# Substitutions in a minibinder against an actinomycete transcriptional regulator

The target is a transcriptional regulator from Actinomycetes, or possibly one domain of it. Its site combines an arginine-rich helical surface with two strands and their connecting loop.

Target sequence: MDATSETQHGRLQITEAECAMFQNAVELVGGKWNGAILLALGRGATRFTEIRAEVDGISARLLAARLRLLEGHALVVREVIASHPVQIRYTLSQSGSELVRVLIPLVPWGSRWGITADGR

The starting binder has 86 residues in three helices: SKESEKRQAELATQILPVFYKALDKSEKELEAQGINPDDVAGDDGPAVQVYIAFFNLVENKDLSEEEFIKRLEELKKMQQEALANQ

Predicted complex (target, then binder):
């Protein structure tokens, strides 16, 4: 067996630690609602009510919990802006913006392969 | 005024962590009952209702600065009461 044959088998060369980090990222973005919330922010929604309006079917409780989760992962930044009324703004961090850019190719991929919620 | 705007921001900054604690308790309680929080469609429970009221309040441009601050202080008290009663 030559090195070329082993290289073909190991085309995706990542360590076990890198594989674990990849799995963590996939589980994070694959959590129900998280992708839709990140996309809403990527499209420019910043206020809680705007985000909720763009994520079909999410309850206020779930949106609040998911924004807290994404903030805890440093993907979303919450800013309190002194004004009247006070403004609460949610934006993508640099890390969150990079993640959204990584996810954008899923849009044409899903369309091309007919991916639906029920597998039809 | 700038003093009112600063006060509103201070109250919001104090309120939001309390709401996060209440949400965490609510989700842990659902999980303890064997309920996946993602499957709960309704916005029930006093802590969640205060959170909804907070975000609706910050969209309300018709209140005077004085009345707005009064409402924020009321929400802060309501959230503390909701957390204590869990």
């Amino acid at each position: 067996m030559d090195a070329t044959s082993e290289t073909q088998h190991g085309r995706l060369q990542i360590t076990e630690a890198e594989c674990a980090m990849f799995q963590n990222a996939v589980e994070l973005v694959g959590g129900k609602w998280n992708g839709a919330i990140l996309l809403a922010l990527g499209r420019g929604a910043t206020r809680f009510t705007e985000i909720r309006a763009e994520v079909d079917g999410i309850s206020a409780r779930l949106l609040a919990a998911r924004l807290r989760l994404l903030e805890g992962h440093a993907l979303v930044v919450r800013e309190v802006i002194a004004s009247h009324p006070v403004q609460i703004r949610y934006t993508l961090s640099q890390s969150g913006s990079e993640l959204v850019r990584v996810l954008i190719p899923l849009v044409p991929w899903g369309s091309r392969w007919g991916i639906t919620a029920d597998g039809r | 005024s700038k003093e009112s705007e600063k006060r509103q921001a201070e109250l919001a900054t104090q309120i939001l962590p309390v709401f996060y604690k209440a949400l965490d308790k609510s989700e842990k309680e659902l999980e303890a009952q064997g309920i996946n929080p993602d499957d709960v469609a309704g916005d029930d429970g006093p802590a969640v209702q205060v959170y909804i009221a907070f975000f609706n309040l910050v969209e309300n441009k018709d209140l005077s600065e004085e009345e707005f601050i009064k409402r924020l202080e009321e929400l802060k008290k309501m959230q503390q009461e909701a957390l204590a009663n869990q």

All structures and binding effects described here come from computation rather than experiment. Each round applies substitutions to the reference, the best design so far. Substituted residues always belong to the binder, and their contact partners to the target.

## The target's strand loop and helical surface

Round 1 combines A9I in helix 1, where alanine touches A82, with I52Y in helix 2, where isoleucine touches A60. Given these substitutions, the variant is expected to fall short of the reference in binding. I9 adds contacts with V80 and I81, and Y52 with R61. Tyrosine may be too bulky beside A60, though neither substitution is tested alone.

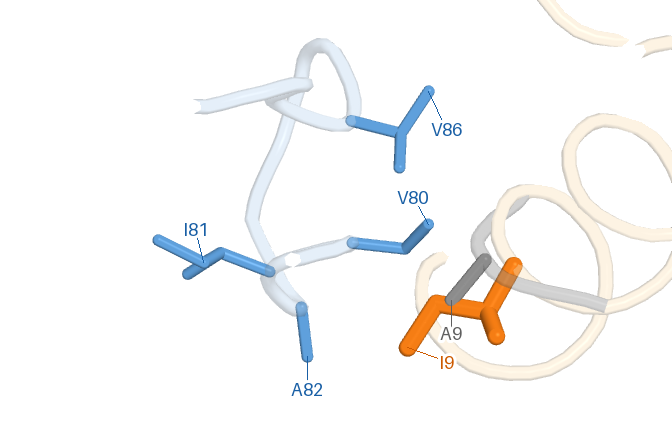
A9I beside target V80, I81, A82 and V86, with the old side chain gray, the new one orange and target residues blue. Only one of the repeated predictions is pictured each time, with dashes for its possible hydrogen bonds; a bond that most other predictions lack is treated as absent in the text.

Round 2 pairs A9M, next to A82, with E59V, where glutamate forms a salt bridge with R47 and a hydrogen bond with T49. The variant is predicted to lose much of its affinity. No reliable bound arrangement emerges. Valine can make neither polar interaction, a plausible cause, although M9 may contribute.

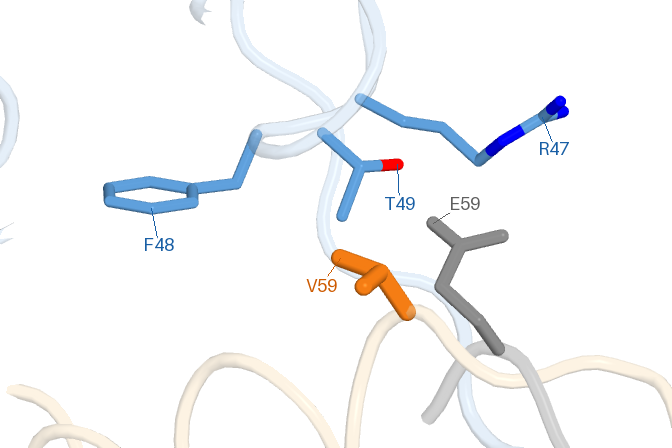
E59V, overlaid on the reference pose, near target R47, F48 and T49.

Round 3 introduces V58L, where valine grazes P85 and V86, and F68M in helix 3, where phenylalanine rests against H84, P85 and V86. Per the model, the pair probably boosts affinity. L58 packs against V86 and I88, while M68 keeps H84 and P85. The longer leucine may fill this hydrophobic patch better, but both share the credit and enter the new reference.

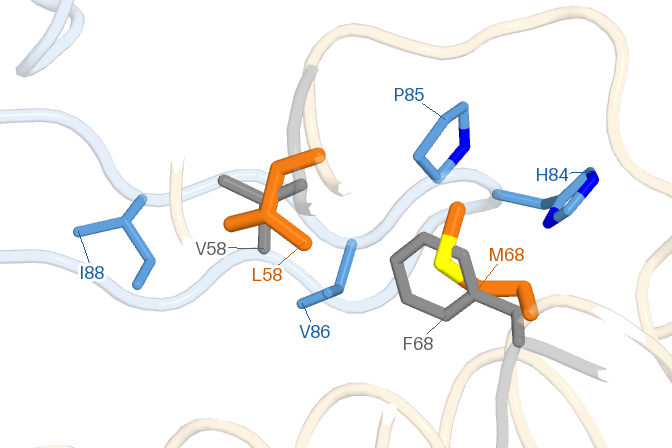
F68M and V58L beside target H84, P85, V86 and I88.

Round 4 makes F19Y, D38Y and I52R. F19 touches A64, the binder's loop residue D38 pairs with R66, and I52 touches A60. The combination is computed to be unfavorable for binding. Y19 loses steady contact, Y38 trades the salt bridge for contact with K32, and the new arginine stays on A60. Removing an acid and adding a base probably suits this positive surface poorly.

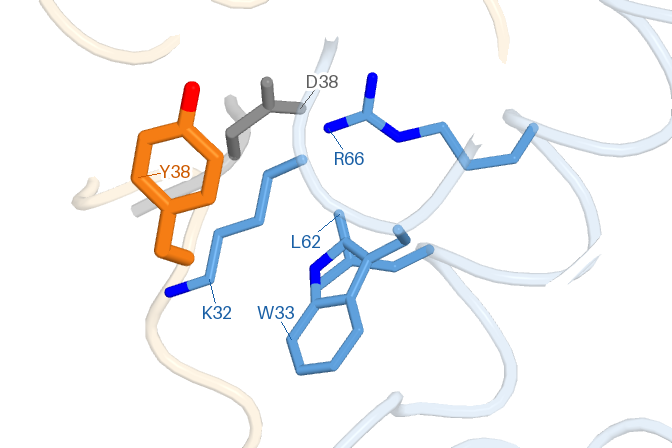
D38Y near target K32, W33, L62 and R66.

Round 5 tests N60Q, in a loop skimming P85, and E65R, in helix 3 against H84. With both, the complex is predicted to form about as readily as the reference. Both contacts persist, suggesting that packing against H84 depends little on the charge at position 65.

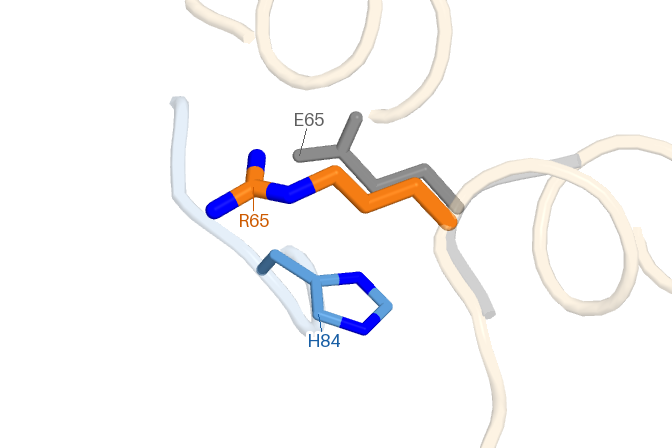
E65R beside target H84.

Round 6 combines Q8M, Y20F and E59D. Q8 hydrogen-bonds to H84 and the V86 backbone, Y20 touches R68, and E59 holds R47 and T49. If the binder takes on all three, its modelled engagement will likely be impaired. F20 keeps R68 and D59 keeps both polar links, whereas M8 only packs against H84 and V86. Losing glutamine's hydrogen bonds may be responsible, along with packing lost nearby.

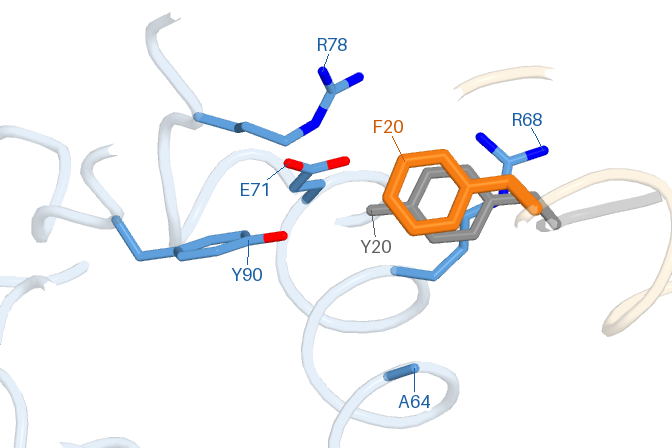
Y20F among target A64, R68, E71, R78 and Y90.

Round 7 makes A9W beside A82, G42Y at the fringe of R61, and F55M against F48 and I88. This variant is expected to roughly equal the reference. W9 adds packing with V80 and I81 and a hydrogen bond to the V80 backbone, while the other two positions keep their contacts. Extra contact at this edge appears to offer little.

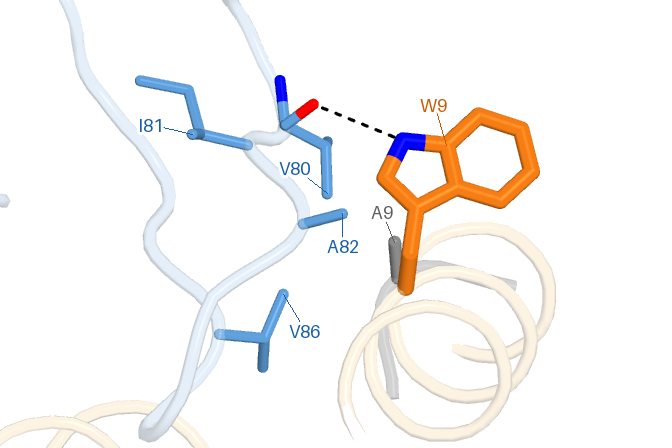
A9W beside target V80, I81, A82 and V86.

## The binder's first loop and central helix

Round 8 introduces A41L, F55Q and Q79M. Of the old residues, only F55 contacts the target steadily, at F48 and I88. The variant is predicted to gain affinity and becomes the reference. L41 packs against R61 and hydrogen-bonds to it through its own backbone, and binder E27 and D38 form salt bridges with the same arginine. Q55 retains only F48, and M79 makes no steady contact. These changes do not establish which substitution is responsible.

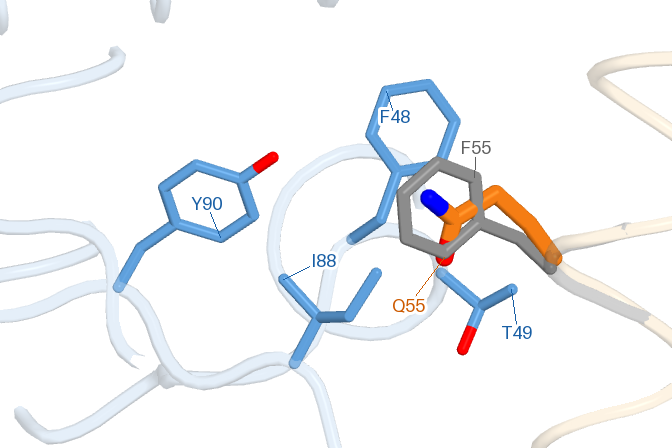
F55Q near target F48, T49, I88 and Y90.

Round 9 pairs L16E, against R78, with D43N, where aspartate bridges to R52 and hydrogen-bonds to the backbone of A60 and R61. Per the model, affinity probably changes little. E16 gains a salt bridge with R78, while N43 keeps the backbone bonds but loses R52. One ion pair may offset the other.

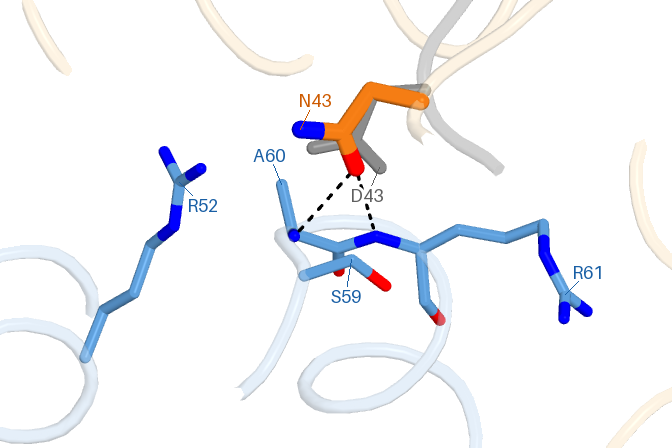
D43N beside target R52, S59, A60 and R61.

Round 10 tests L41S at R61, A53D with no steady partner, and E59D at R47 and T49. The set is computed to be neutral for binding. D59 retains its polar links, and neither S41 nor D53 makes steady contact. The backbones of binder P37 and V40 now bond to R61, perhaps standing in for L41.

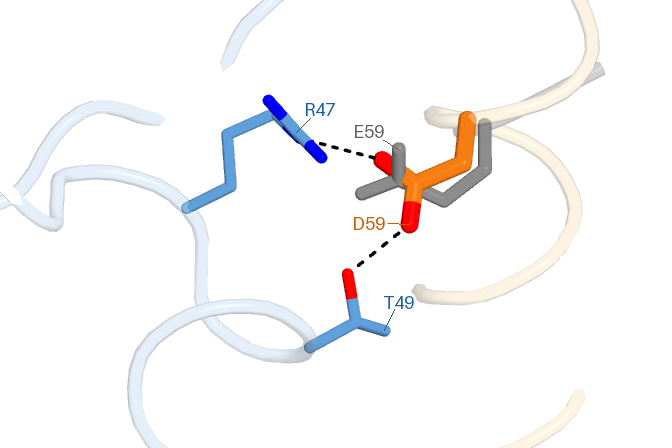
E59D beside target R47 and T49.

## The binder's first helix and neighboring contacts

Round 11 combines E5T, against A82 and S83, with Q55R, against F48. The complex is predicted to form about as readily as before. T5 adds H84, and R55 packs against I88 and bonds to its backbone. Binder P37 and V40 again replace L41 at R61. The contacts do not explain why these additions bring no gain.

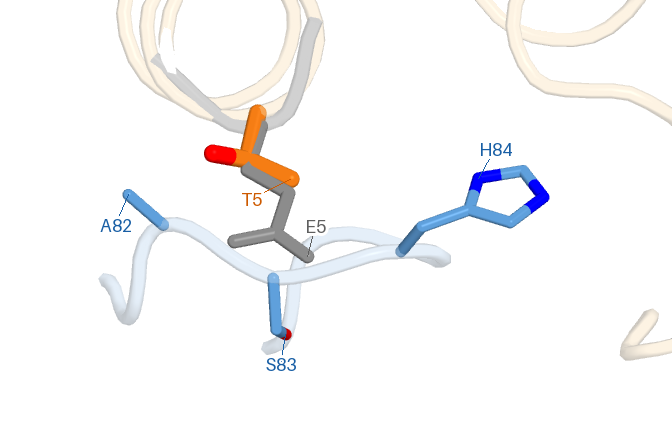
E5T beside target A82, S83 and H84.

Round 12 makes E5K, again at A82 and S83, and V48T, where valine lies against R61. Modelled engagement will likely be preserved. K5 adds H84, and T48 keeps R61, probably because threonine resembles valine in shape. Charge at position 5 seems unimportant.

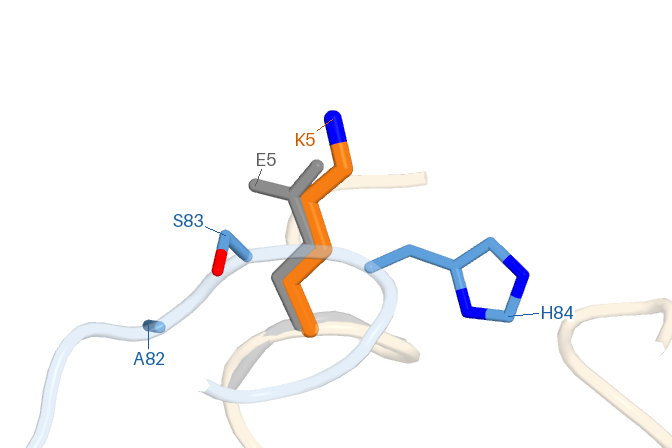
E5K beside target A82, S83 and H84.

Round 13 pairs E5Y, at the same loop contact, with L72Y in helix 3, where leucine scarcely reaches V86. The variant is expected to match the reference. Y5 adds H84. Y72 packs against V86 and bonds to its backbone as binder Q8 gives up both interactions, suggesting an even exchange.

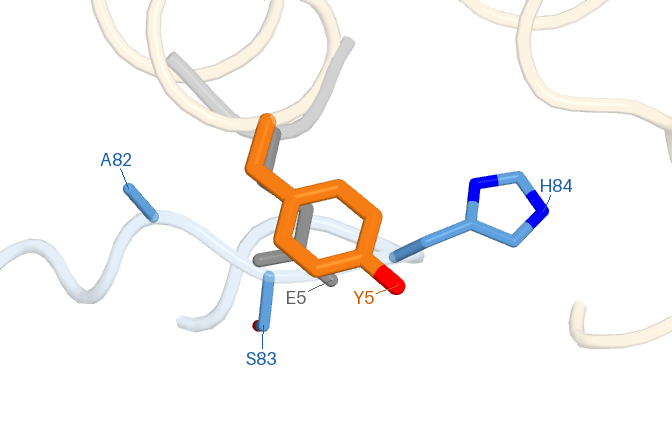
E5Y beside target A82, S83 and H84.

Round 14 introduces Y20D, against R68, and E59D, at R47 and T49. The variant is predicted to keep the reference's affinity. D20 forms salt bridges with R68 and R78, and D59 retains its polar links. Binder L23, D38 and L41 each lose an interaction with R61, which may cancel any benefit.

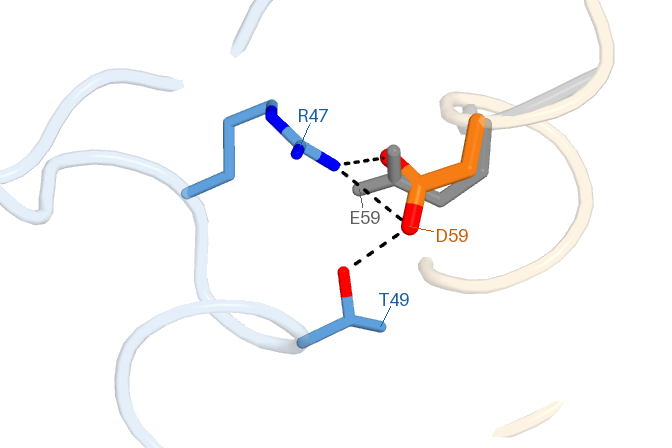
E59D near target R47 and T49.

Round 15 makes L16M, against R78, with D24W and E27D, whose original acids pair with R68 and R61 respectively. Per the model, these probably leave affinity about the same. M16 and D27 keep their partners, while W24 has no steady contact. The salt bridge from position 24 therefore appears dispensable.

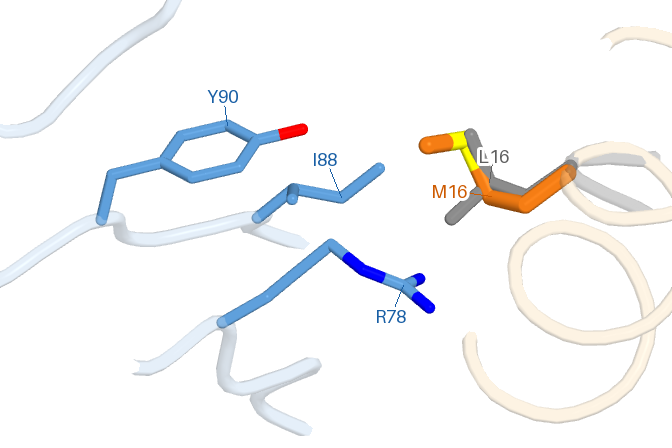
L16M near target R78, I88 and Y90.

Round 16 combines E5L at A82 and S83, L16Y at R78, and E27S at the R61 salt bridge. Together they are computed to be neutral. L5 adds H84, Y16 adds I88, and S27 hydrogen-bonds to R61. A neutral polar group may suffice because binder D38 still supplies a countercharge.

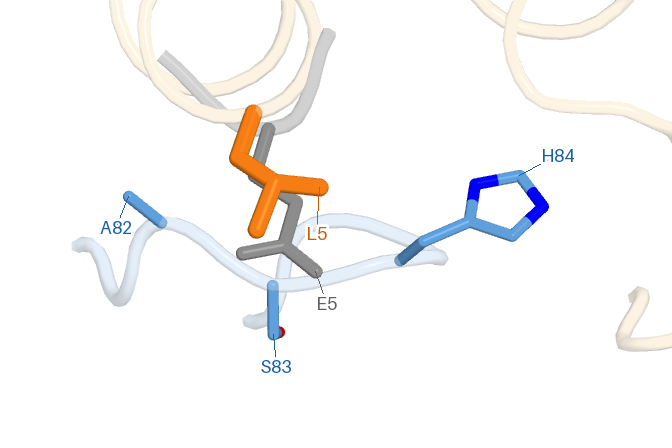
E5L beside target A82, S83 and H84.

Round 17 tests D38V, where aspartate bridges to R61 and R66 and touches L62, with Q55R, against F48. The complex is predicted to form about as readily as the reference. V38 only brushes L62 and R66, while R55 again engages I88 and its backbone, possibly compensating for the lost salt bridges.

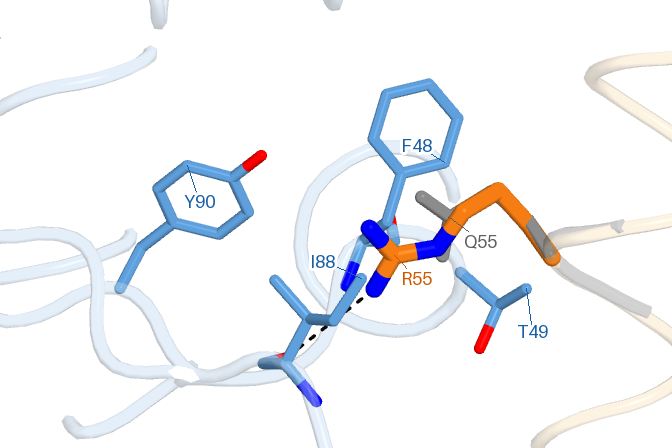
Q55R near target F48, T49, I88 and Y90.

## The whole interface

The best design is the round 8 variant, carrying A41L, F55Q, V58L, F68M and Q79M. It is predicted to bind far better than the starting design.

Final sequence: SKESEKRQAELATQILPVFYKALDKSEKELEAQGINPDDVLGDDGPAVQVYIAFQNLLENKDLSEEEMIKRLEELKKMMQEALANQ

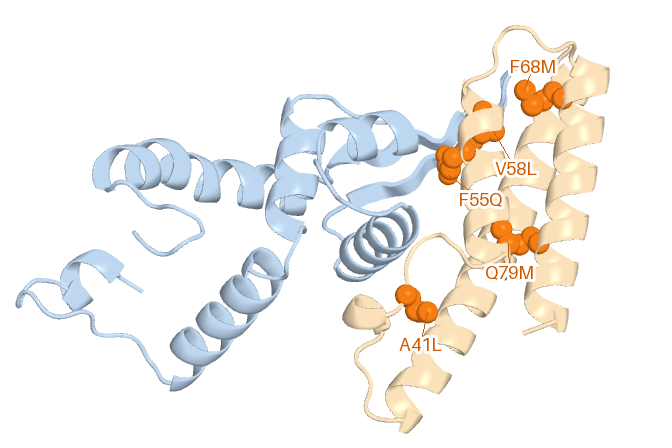
The final complex, with the target pale blue, the binder pale orange and side chains that differ from the start as orange spheres.

The predictions favor a binder that covers target H84, P85, V86 and I88 with hydrophobic side chains, notably leucine at 58 together with methionine at 68, and keeps a hydrogen-bonding glutamine at 8. They also favor an acid at 59, either glutamate or aspartate, facing target R47 and T49, and isoleucine at 52 against target A60.

Around target R61, the favored design offers acidic side chains and loop backbone groups, although individual contacts appear exchangeable. L41, Q55 and M79 are favored as a set. Binder positions 5, 16 and 55 accept varied chemistry.

The changes to avoid, each seen only alongside others, are nonpolar residues at 8 or 59 and bulky or basic residues at 52. Additional contacts alone do not reliably improve predicted binding.